Client: The surface my nanobody covers is a mostly helical face of a bacterial protein, the NIF system FeS cluster assembly NifU C-terminal domain-containing protein.

The target sequence is: MEQQTKEKFIEEIERVLQVVREGLAMHGGNVELVDCEADTGKVSLRLQGACVGCPMSEMTFKAGIEEALFEMVPSVKEVIQVD

The starting binder is: QVQLVESGGGLVQAGGSLRLSCAVSGRIDSGYLMGWFRQAPGKEREFVATISISSDIPLYADSVKGRFTISRDTAKNMVFLQMNSLKIEDTALYYCAVRSLWRGFLLTRASAVDYWGQGTQVTVSS

This is the structural model for those sequences.
């Protein structure tokens, strides 16, 4: 049951991230779903490309991705940027 | 220069259906989202649904997921919102919206919208 829930959780997250990637690509960036925990709602993301290494840009992109995930996938409770 | 004209609003009983249309004048390239927002009296505009021009991936606010479907007709340059199982809470002025992904990815924020329509009223009665 938890394994099937995790697969559904990933699918919902990736649907949102595919749209987000369209926007990130226009800025030379990308995002990877590194891991997620369906039971806690924790999602781990890695920002990639031109948006990496600039704290203001990373904070803005993370905040925007968080908002999109919270609105679109209500079971998401926390978004963590890794690396 | 993009203009958006909504149609299809009206009065409908709870549990009923309506289909909203948005005629788009002008060209919208890849890298844009088209979608719908709504505003109930005394409230701020809230996100309803969006669809990516390049991938046709639809995204929905949780409150309408499973009841509303957004789609496009590329040949007619139109966007549609099929609204089923309508609730009294769906009563609002519905706005067609277009926004660029170039300026960021705040997908649900009304402040990120580049072009708005004039709105079409949907009233759901008990």
């Amino acid at each position: 049951m938890e394994q099937q829930t995790k697969e559904k959780f990933i699918e919902e997250i990736e649907r949102v991230l595919q749209v987000v990637r369209e926007g990130l690509a226009m800025h030379g960036g990308n995002v990877e779903l590194v891991d997620c925990e369906a039971d806690t709602g924790k999602v781990s993301l890695r920002l990639q490309g031109a948006c990496v290494g600039c704290p203001m840009s990373e904070m803005t992109f993370k905040a925007g991705i968080e908002e999109a995930l919270f609105e679109m996938v209500p079971s998401v409770k926390e978004v963590i940027q890794v690396d | 220069q993009v203009q958006l004209v909504e149609s299809g609003g009206g009065l409908v009983q709870a549990g009923g259906s309506l289909r909203l249309s948005c005629a788009v004048s002008g060209r919208i390239d890849s890298g844009y989202l088209m979608g719908w927002f709504r505003q109930a009296p005394g409230k701020e505009r809230e996100f309803v649904a969006t669809i990516s021009i390049s991938s046709d991936i639809p995204l929905y606010a949780d409150s309408v997921k499973g009841r509303f479907t957004i789609s496009r007709d590329t040949a007619k340059n139109m966007v549609f919102l099929q609204m089923n199982s309508l609730k009294i809470e769906d009563t609002a002025l519905y706005y067609c919206a277009v926004r660029s992904l170039w300026r960021g990815f705040l997908l649900t924020r009304a402040s990120a919208v580049d072009y708005w329509g004039q709105g079409t009223q949907v009233t759901v009665s008990s």

How do they fit together?

Consultant: Structures and outcomes here all come from computer prediction, with nothing measured in a lab. Numbering is sequential along each chain, without an antibody scheme. The binder's CDR2 loop hydrogen-bonds to target Glu22 through Ser52, Ser54 and Ser55, while its Ile57 and Leu59 lie against target Arg15 and Val19. In CDR3, Trp102 meets target Met26 and His27, Phe105 rests on target Leu24, Phe61 and Gly64, and Arg109 forms a salt bridge with target Glu67.

Client: Are S54K, I57E and L101G together harmful or helpful?

Consultant: Very harmful, the prediction says. The candidate cannot be placed reliably on the target. It replaces a hydrogen-bond partner of target Glu22, puts a charge where isoleucine covered target Val19, and removes a leucine that touched target Gly23. Any of these could matter, and the starting binder remains the working design.

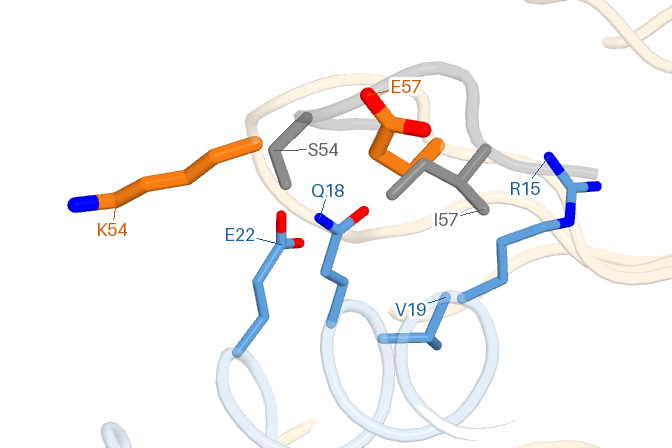
I57E and S54K near target Arg15, Gln18, Val19 and Glu22, with old side chains gray, new ones orange and target residues blue. Here and below, any dashes link polar atoms that lie close in one sampled model; the text follows the consensus of the predictions, so the two can differ.

Client: Does a candidate with S54G, L106G and L107I show enhanced affinity?

Consultant: Yes, predicted affinity is enhanced, and this becomes the working design. Binder Gly54 holds target Glu22 through its backbone, and binder Ser55 adds a backbone bond there. Binder Ile107 trades target Val19 for Met72, keeps Ala68 and gains a backbone bond to Glu71. Binder position 106 only grazes the target before and after. A few contacts disappear elsewhere, and this comparison cannot divide the credit.

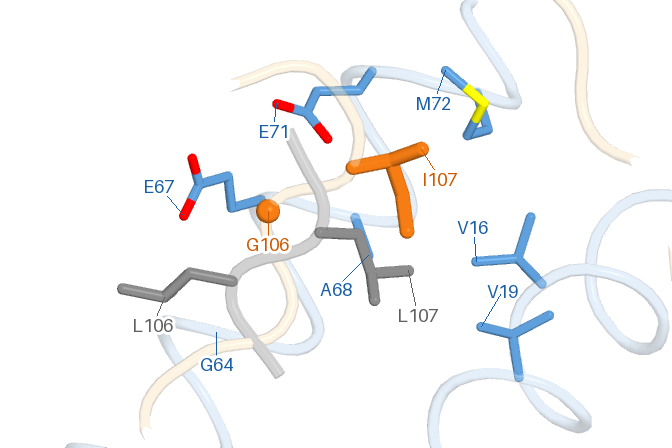
L107I and L106G with target Val16, Val19, Gly64, Glu67, Ala68, Glu71 and Met72.

Client: True or false: with W102Y, the binder no longer binds as well as the working design.

Consultant: False; it is predicted to bind better, so the tyrosine stays. Like the tryptophan, it lies against target Met26 and His27 and makes a backbone hydrogen bond to His27. The unchanged contacts don't explain the gain.

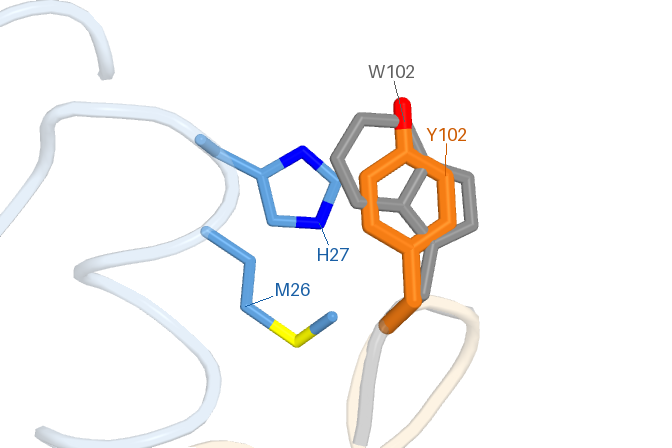
W102Y beside target Met26 and His27.

Client: Would S30D make a stronger or a weaker candidate?

Consultant: Neither; it is modelled as equivalent and is not kept. In the binder's CDR1, serine only brushes target Glu22 and aspartate only brushes target Met26, so the position probably contributes little.

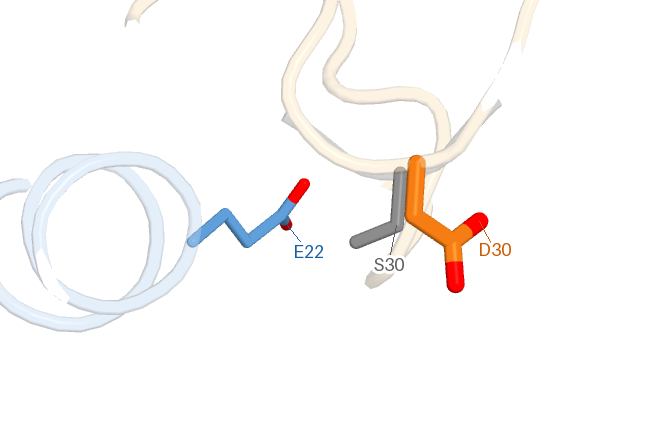
S30D near target Glu22.

Client: Does I57V strengthen binding?

Consultant: No, predicted binding stays about the same, and isoleucine remains. Valine covers the same target residues, Arg15, Gln18 and Val19, suggesting that the extra carbon is dispensable.

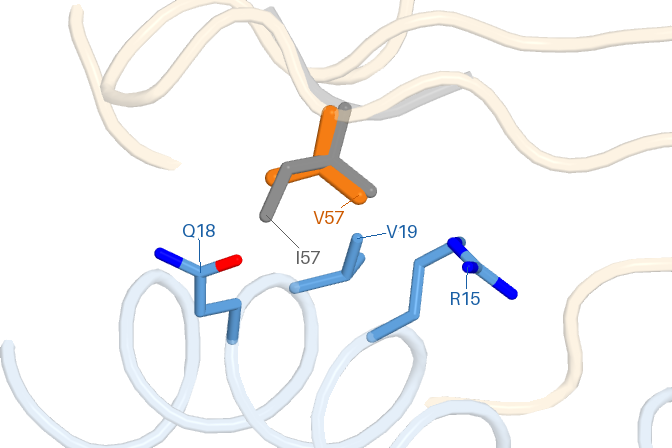
I57V against target Arg15, Gln18 and Val19.

Client: Is combining G31A, G54F and F105L harmful or helpful?

Consultant: Severely harmful, by the prediction, so all are dropped. Binder Leu105 still touches target Gly23, Leu24 and Phe61, but misses Val20, Gly64 and Ile65, which the ring reached. Binder Phe54 leans on target Glu22, and the backbone bonds from positions 54 and 55 vanish. Binder Ala31 makes no lasting contact, although neighbouring Tyr32 gains some. The blame cannot be assigned to one replacement.

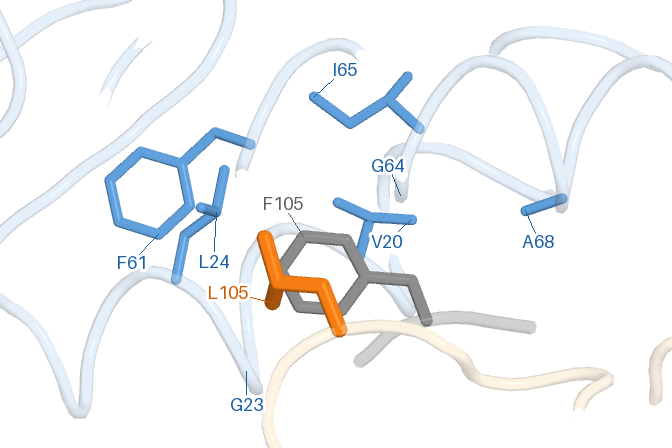
F105L among target Val20, Gly23, Leu24, Phe61, Gly64, Ile65 and Ala68.

Client: Does P58D enhance affinity over the working design?

Consultant: Yes, computed affinity rises, and the aspartate joins the working design. This CDR2 position keeps its backbone hydrogen bond to target Arg15 and adds a salt bridge to it. The charge pairing plausibly outweighs the contacts that binder Ser52 and Leu59 lose with target Val19.

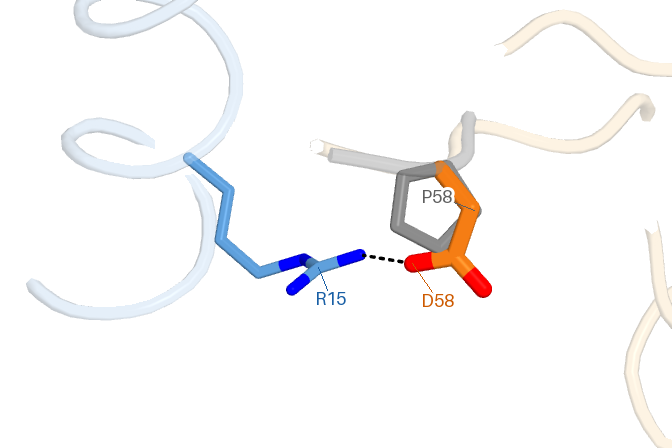
P58D next to target Arg15.

Client: True or false: with G54R, L59Y and G106L, the binder no longer binds as well.

Consultant: True, it is expected to bind far less well, and none is kept. Binder Arg54 touches target Glu22 but forms no salt bridge and loses the backbone bond. Binder Tyr59 and Leu106 both gain contacts around target Glu71, while binder Leu33 loses target Val19 and binder Phe47 loses target Met72. Added contacts need not mean a better fit.

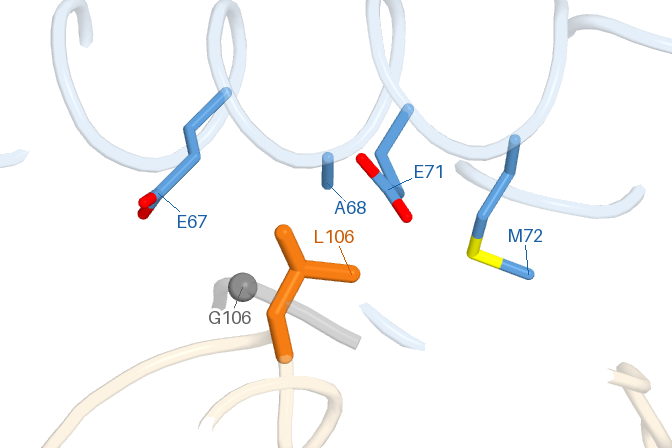
G106L with target Glu67, Ala68, Glu71 and Met72.

Client: Would S52T, G54R and G106L make a stronger or a weaker candidate?

Consultant: Much weaker, the prediction suggests, so it is set aside. No dependable arrangement emerges, leaving no new contacts to read. Binder Ser52 and Gly54 both bonded to target Glu22, so disturbing that site is one possible cause.

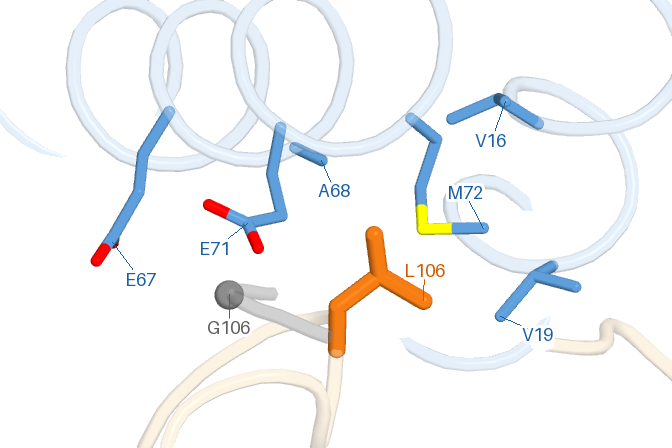
G106L with target Val16, Val19, Glu67, Ala68, Glu71 and Met72.

Client: Does L59A strengthen binding?

Consultant: No, predicted binding gets far weaker, and leucine stays. Binder Leu59 rests on target Met72, whereas the alanine candidate finds no convincing placement. A lone methyl group is probably too small to fill that hydrophobic spot.

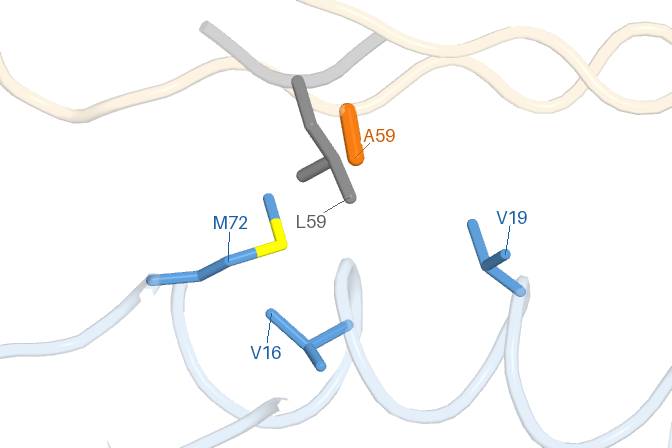
L59A near target Val16, Val19 and Met72.

Client: Are L33R, L59N and F105M harmful or helpful?

Consultant: Very harmful in the model, which yields no trustworthy complex, so the working design stands. Binder Leu33 and Leu59 covered target Val19 and Met72, nonpolar partners that offer little to arginine or asparagine. The ring at binder position 105 also goes, and these effects cannot be separated.

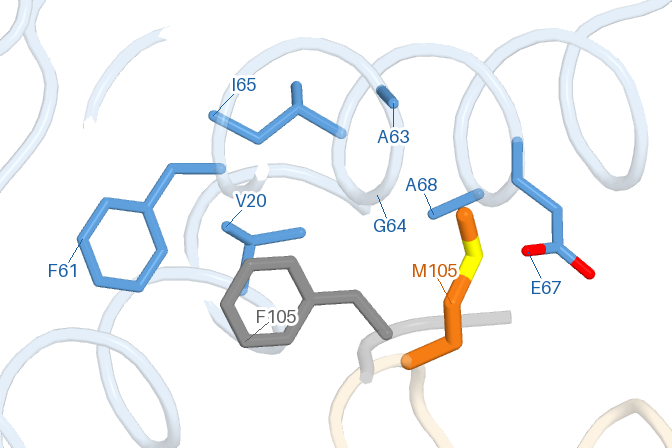
F105M, with the variant laid onto the earlier design's pose, near target Val20, Phe61, Ala63, Gly64, Ile65, Glu67 and Ala68.

Client: Does L59Y alone show enhanced affinity?

Consultant: No, predicted affinity is greatly diminished, and it is dropped. Tyrosine keeps target Met72, touches Val16 and bonds to the backbone of Arg15 and Val16. However, binder Leu33, Phe47 and Ile57 lose target Val19, Met72 and Gln18, respectively. The larger ring may be prying its neighbours away.

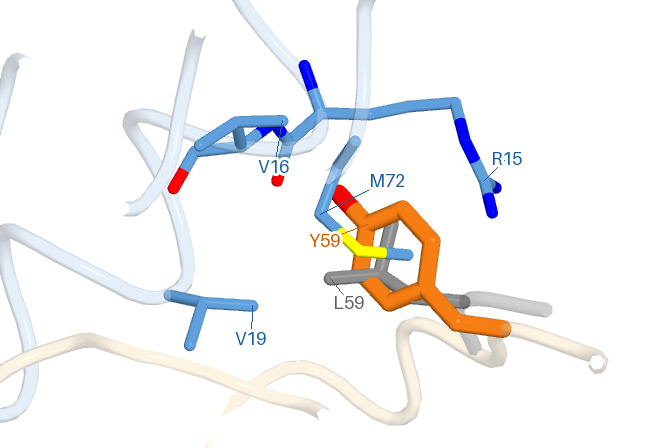
L59Y with target Arg15, Val16, Val19 and Met72.

Client: True or false: with S52T alone, the binder no longer binds as well.

Consultant: True, it is predicted to bind much less well, so serine stays. Threonine touches target Val19 and Glu22 but loses serine's hydrogen bond to Glu22. The backbone bonds from binder Gly54 to target Glu22 and binder Tyr102 to target His27 go too. Although binder Leu59 gains contacts, the added methyl seems to upset a tight polar arrangement.

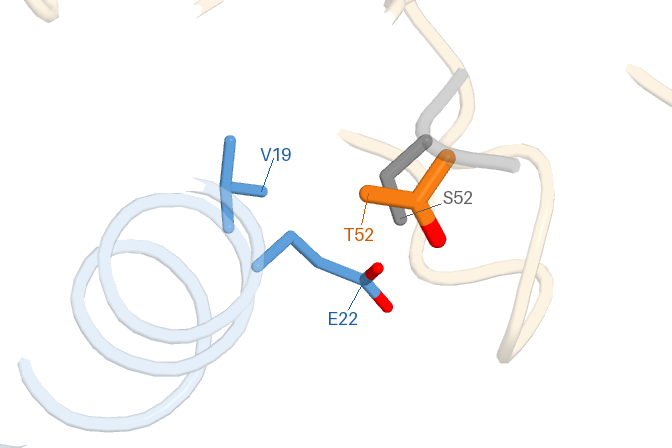
S52T beside target Val19 and Glu22.

Client: Would I107F make a stronger or a weaker candidate?

Consultant: Weaker, as modelled, so isoleucine remains. Phenylalanine keeps target Ala68, Met72 and the backbone bond to Glu71, and also reaches Val19. The contacts don't explain the decline, though the ring may be too bulky.

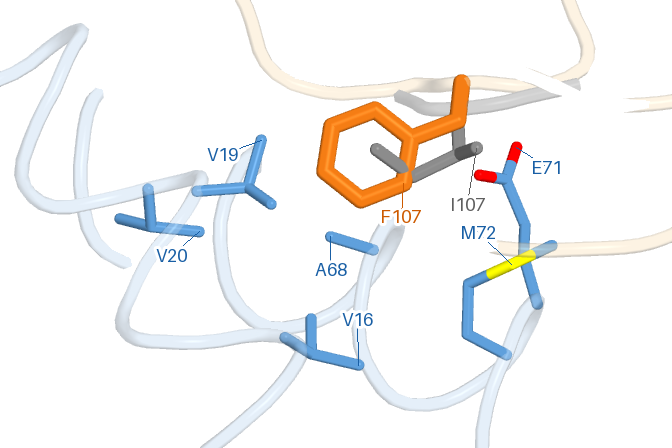
I107F among target Val16, Val19, Val20, Ala68, Glu71 and Met72.

Client: Does G106L by itself strengthen binding?

Consultant: No, computed binding gets weaker, and glycine stays. The restored leucine presses on target Glu67, which glycine only skims. Binder Arg109 loses its salt bridge to that glutamate, and binder Ile107 loses target Ala68. Glycine probably helps by leaving its neighbours room.

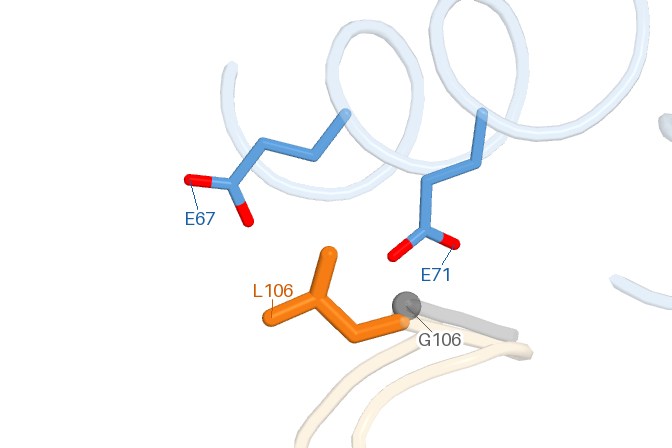
G106L beside target Glu67 and Glu71.

Client: Is I57T harmful or helpful?

Consultant: Neither, the prediction indicates, so it is not adopted. Threonine still covers target Arg15, Gln18 and Val19, while binder Leu59 shifts from target Met72 to Arg15 and Val19. Isoleucine, valine and threonine all branch close to the backbone, so shape may matter more here than polarity.

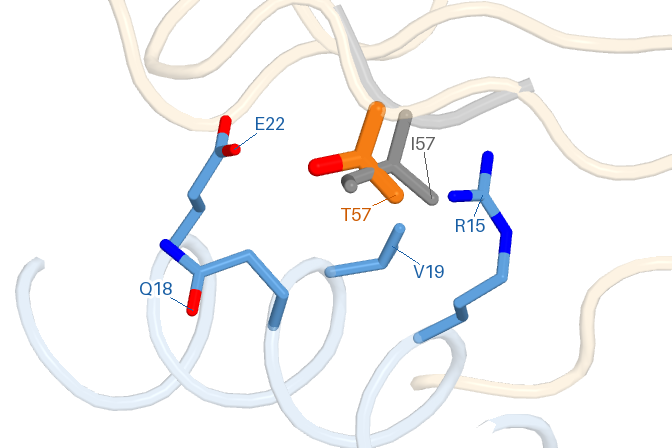
I57T with target Arg15, Gln18, Val19 and Glu22.

Client: Does F105K show enhanced affinity?

Consultant: No, expected affinity is diminished, and phenylalanine stays. Its ring nestles among target Val20, Gly23, Leu24, Phe61, Gly64 and Ile65, whereas lysine leaves that patch and just grazes Glu67. Binder Tyr102 also loses its bond to target His27. A charged side chain presumably suits this nonpolar surface poorly.

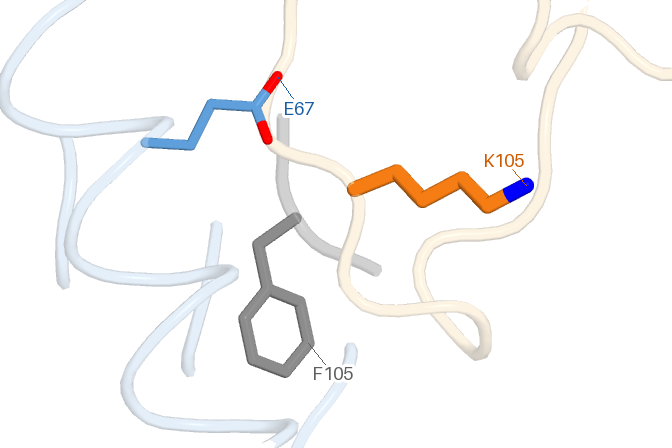
F105K near target Glu67, with the old binder laid onto the new pose.

Client: True or false: with L59R, the binder no longer binds as well.

Consultant: True, predicted binding falls sharply, and leucine remains. Arginine still touches target Met72, but binder Ile107 loses target Ala68 and binder Arg109 loses some contact with target Glu67. A long, charged side chain in this hydrophobic spot may unsettle CDR3.

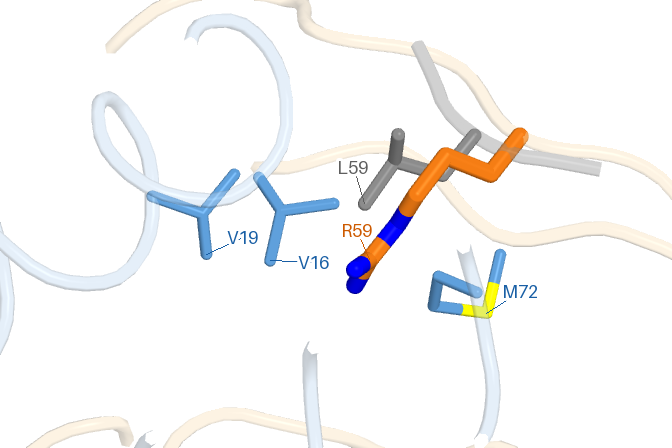
L59R near target Val16, Val19 and Met72.

Client: Would G54L make a stronger or a weaker candidate?

Consultant: Weaker, by the prediction, so glycine stays. Leucine lies against target Glu22, but the backbone bonds from binder positions 54 and 55 disappear, as they do in the candidate with phenylalanine here. Glycine may let the loop curl around the carboxylate.

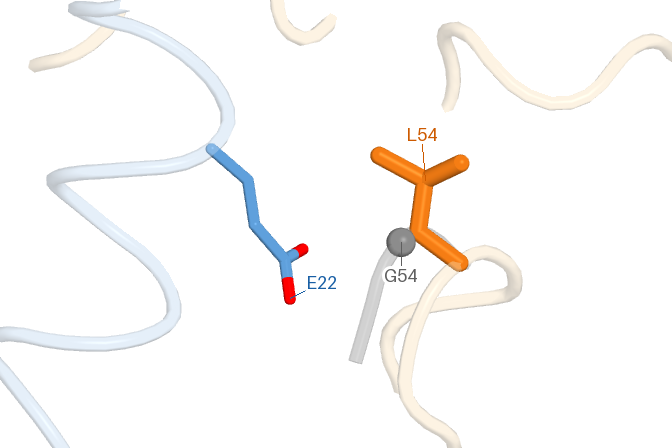
G54L beside target Glu22.

Client: Which design is best overall?

Consultant: The working design, with S54G, P58D, W102Y, L106G and L107I. It is predicted to bind far better than the starting binder, with a confidently modelled interface.

Its sequence is: QVQLVESGGGLVQAGGSLRLSCAVSGRIDSGYLMGWFRQAPGKEREFVATISIGSDIDLYADSVKGRFTISRDTAKNMVFLQMNSLKIEDTALYYCAVRSLYRGFGITRASAVDYWGQGTQVTVSS

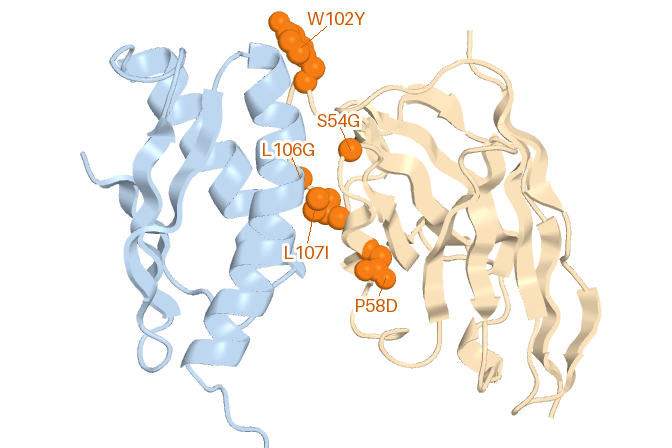
The whole final complex, with the target pale blue, the binder pale orange and side chains that differ from the start as orange spheres.

Client: What does this target want from a binder?

Consultant: The predictions favor a compact CDR2 around target Glu22, with binder Ser52, Gly54 and Ser55 supplying hydrogen bonds. They also favor opposite charges, with binder Asp58 facing target Arg15 and binder Arg109 facing target Glu67.

The nonpolar surface seems to want closely fitted side chains: binder Leu59 and Ile107 at target Met72, and binder Phe105 in the patch around target Leu24 and Phe61. Tyrosine is preferred to tryptophan at binder position 102, against target Met26 and His27, and glycine to leucine at 106. Binder position 57 accepts valine or threonine, and 30 accepts aspartate.

The predictions argue against extra bulk at binder positions 52, 54, 106 and 107, lysine at 105, and a smaller, aromatic or positively charged residue at 59. They favor preserving the existing hydrogen bonds and salt bridges over simply touching more of the target.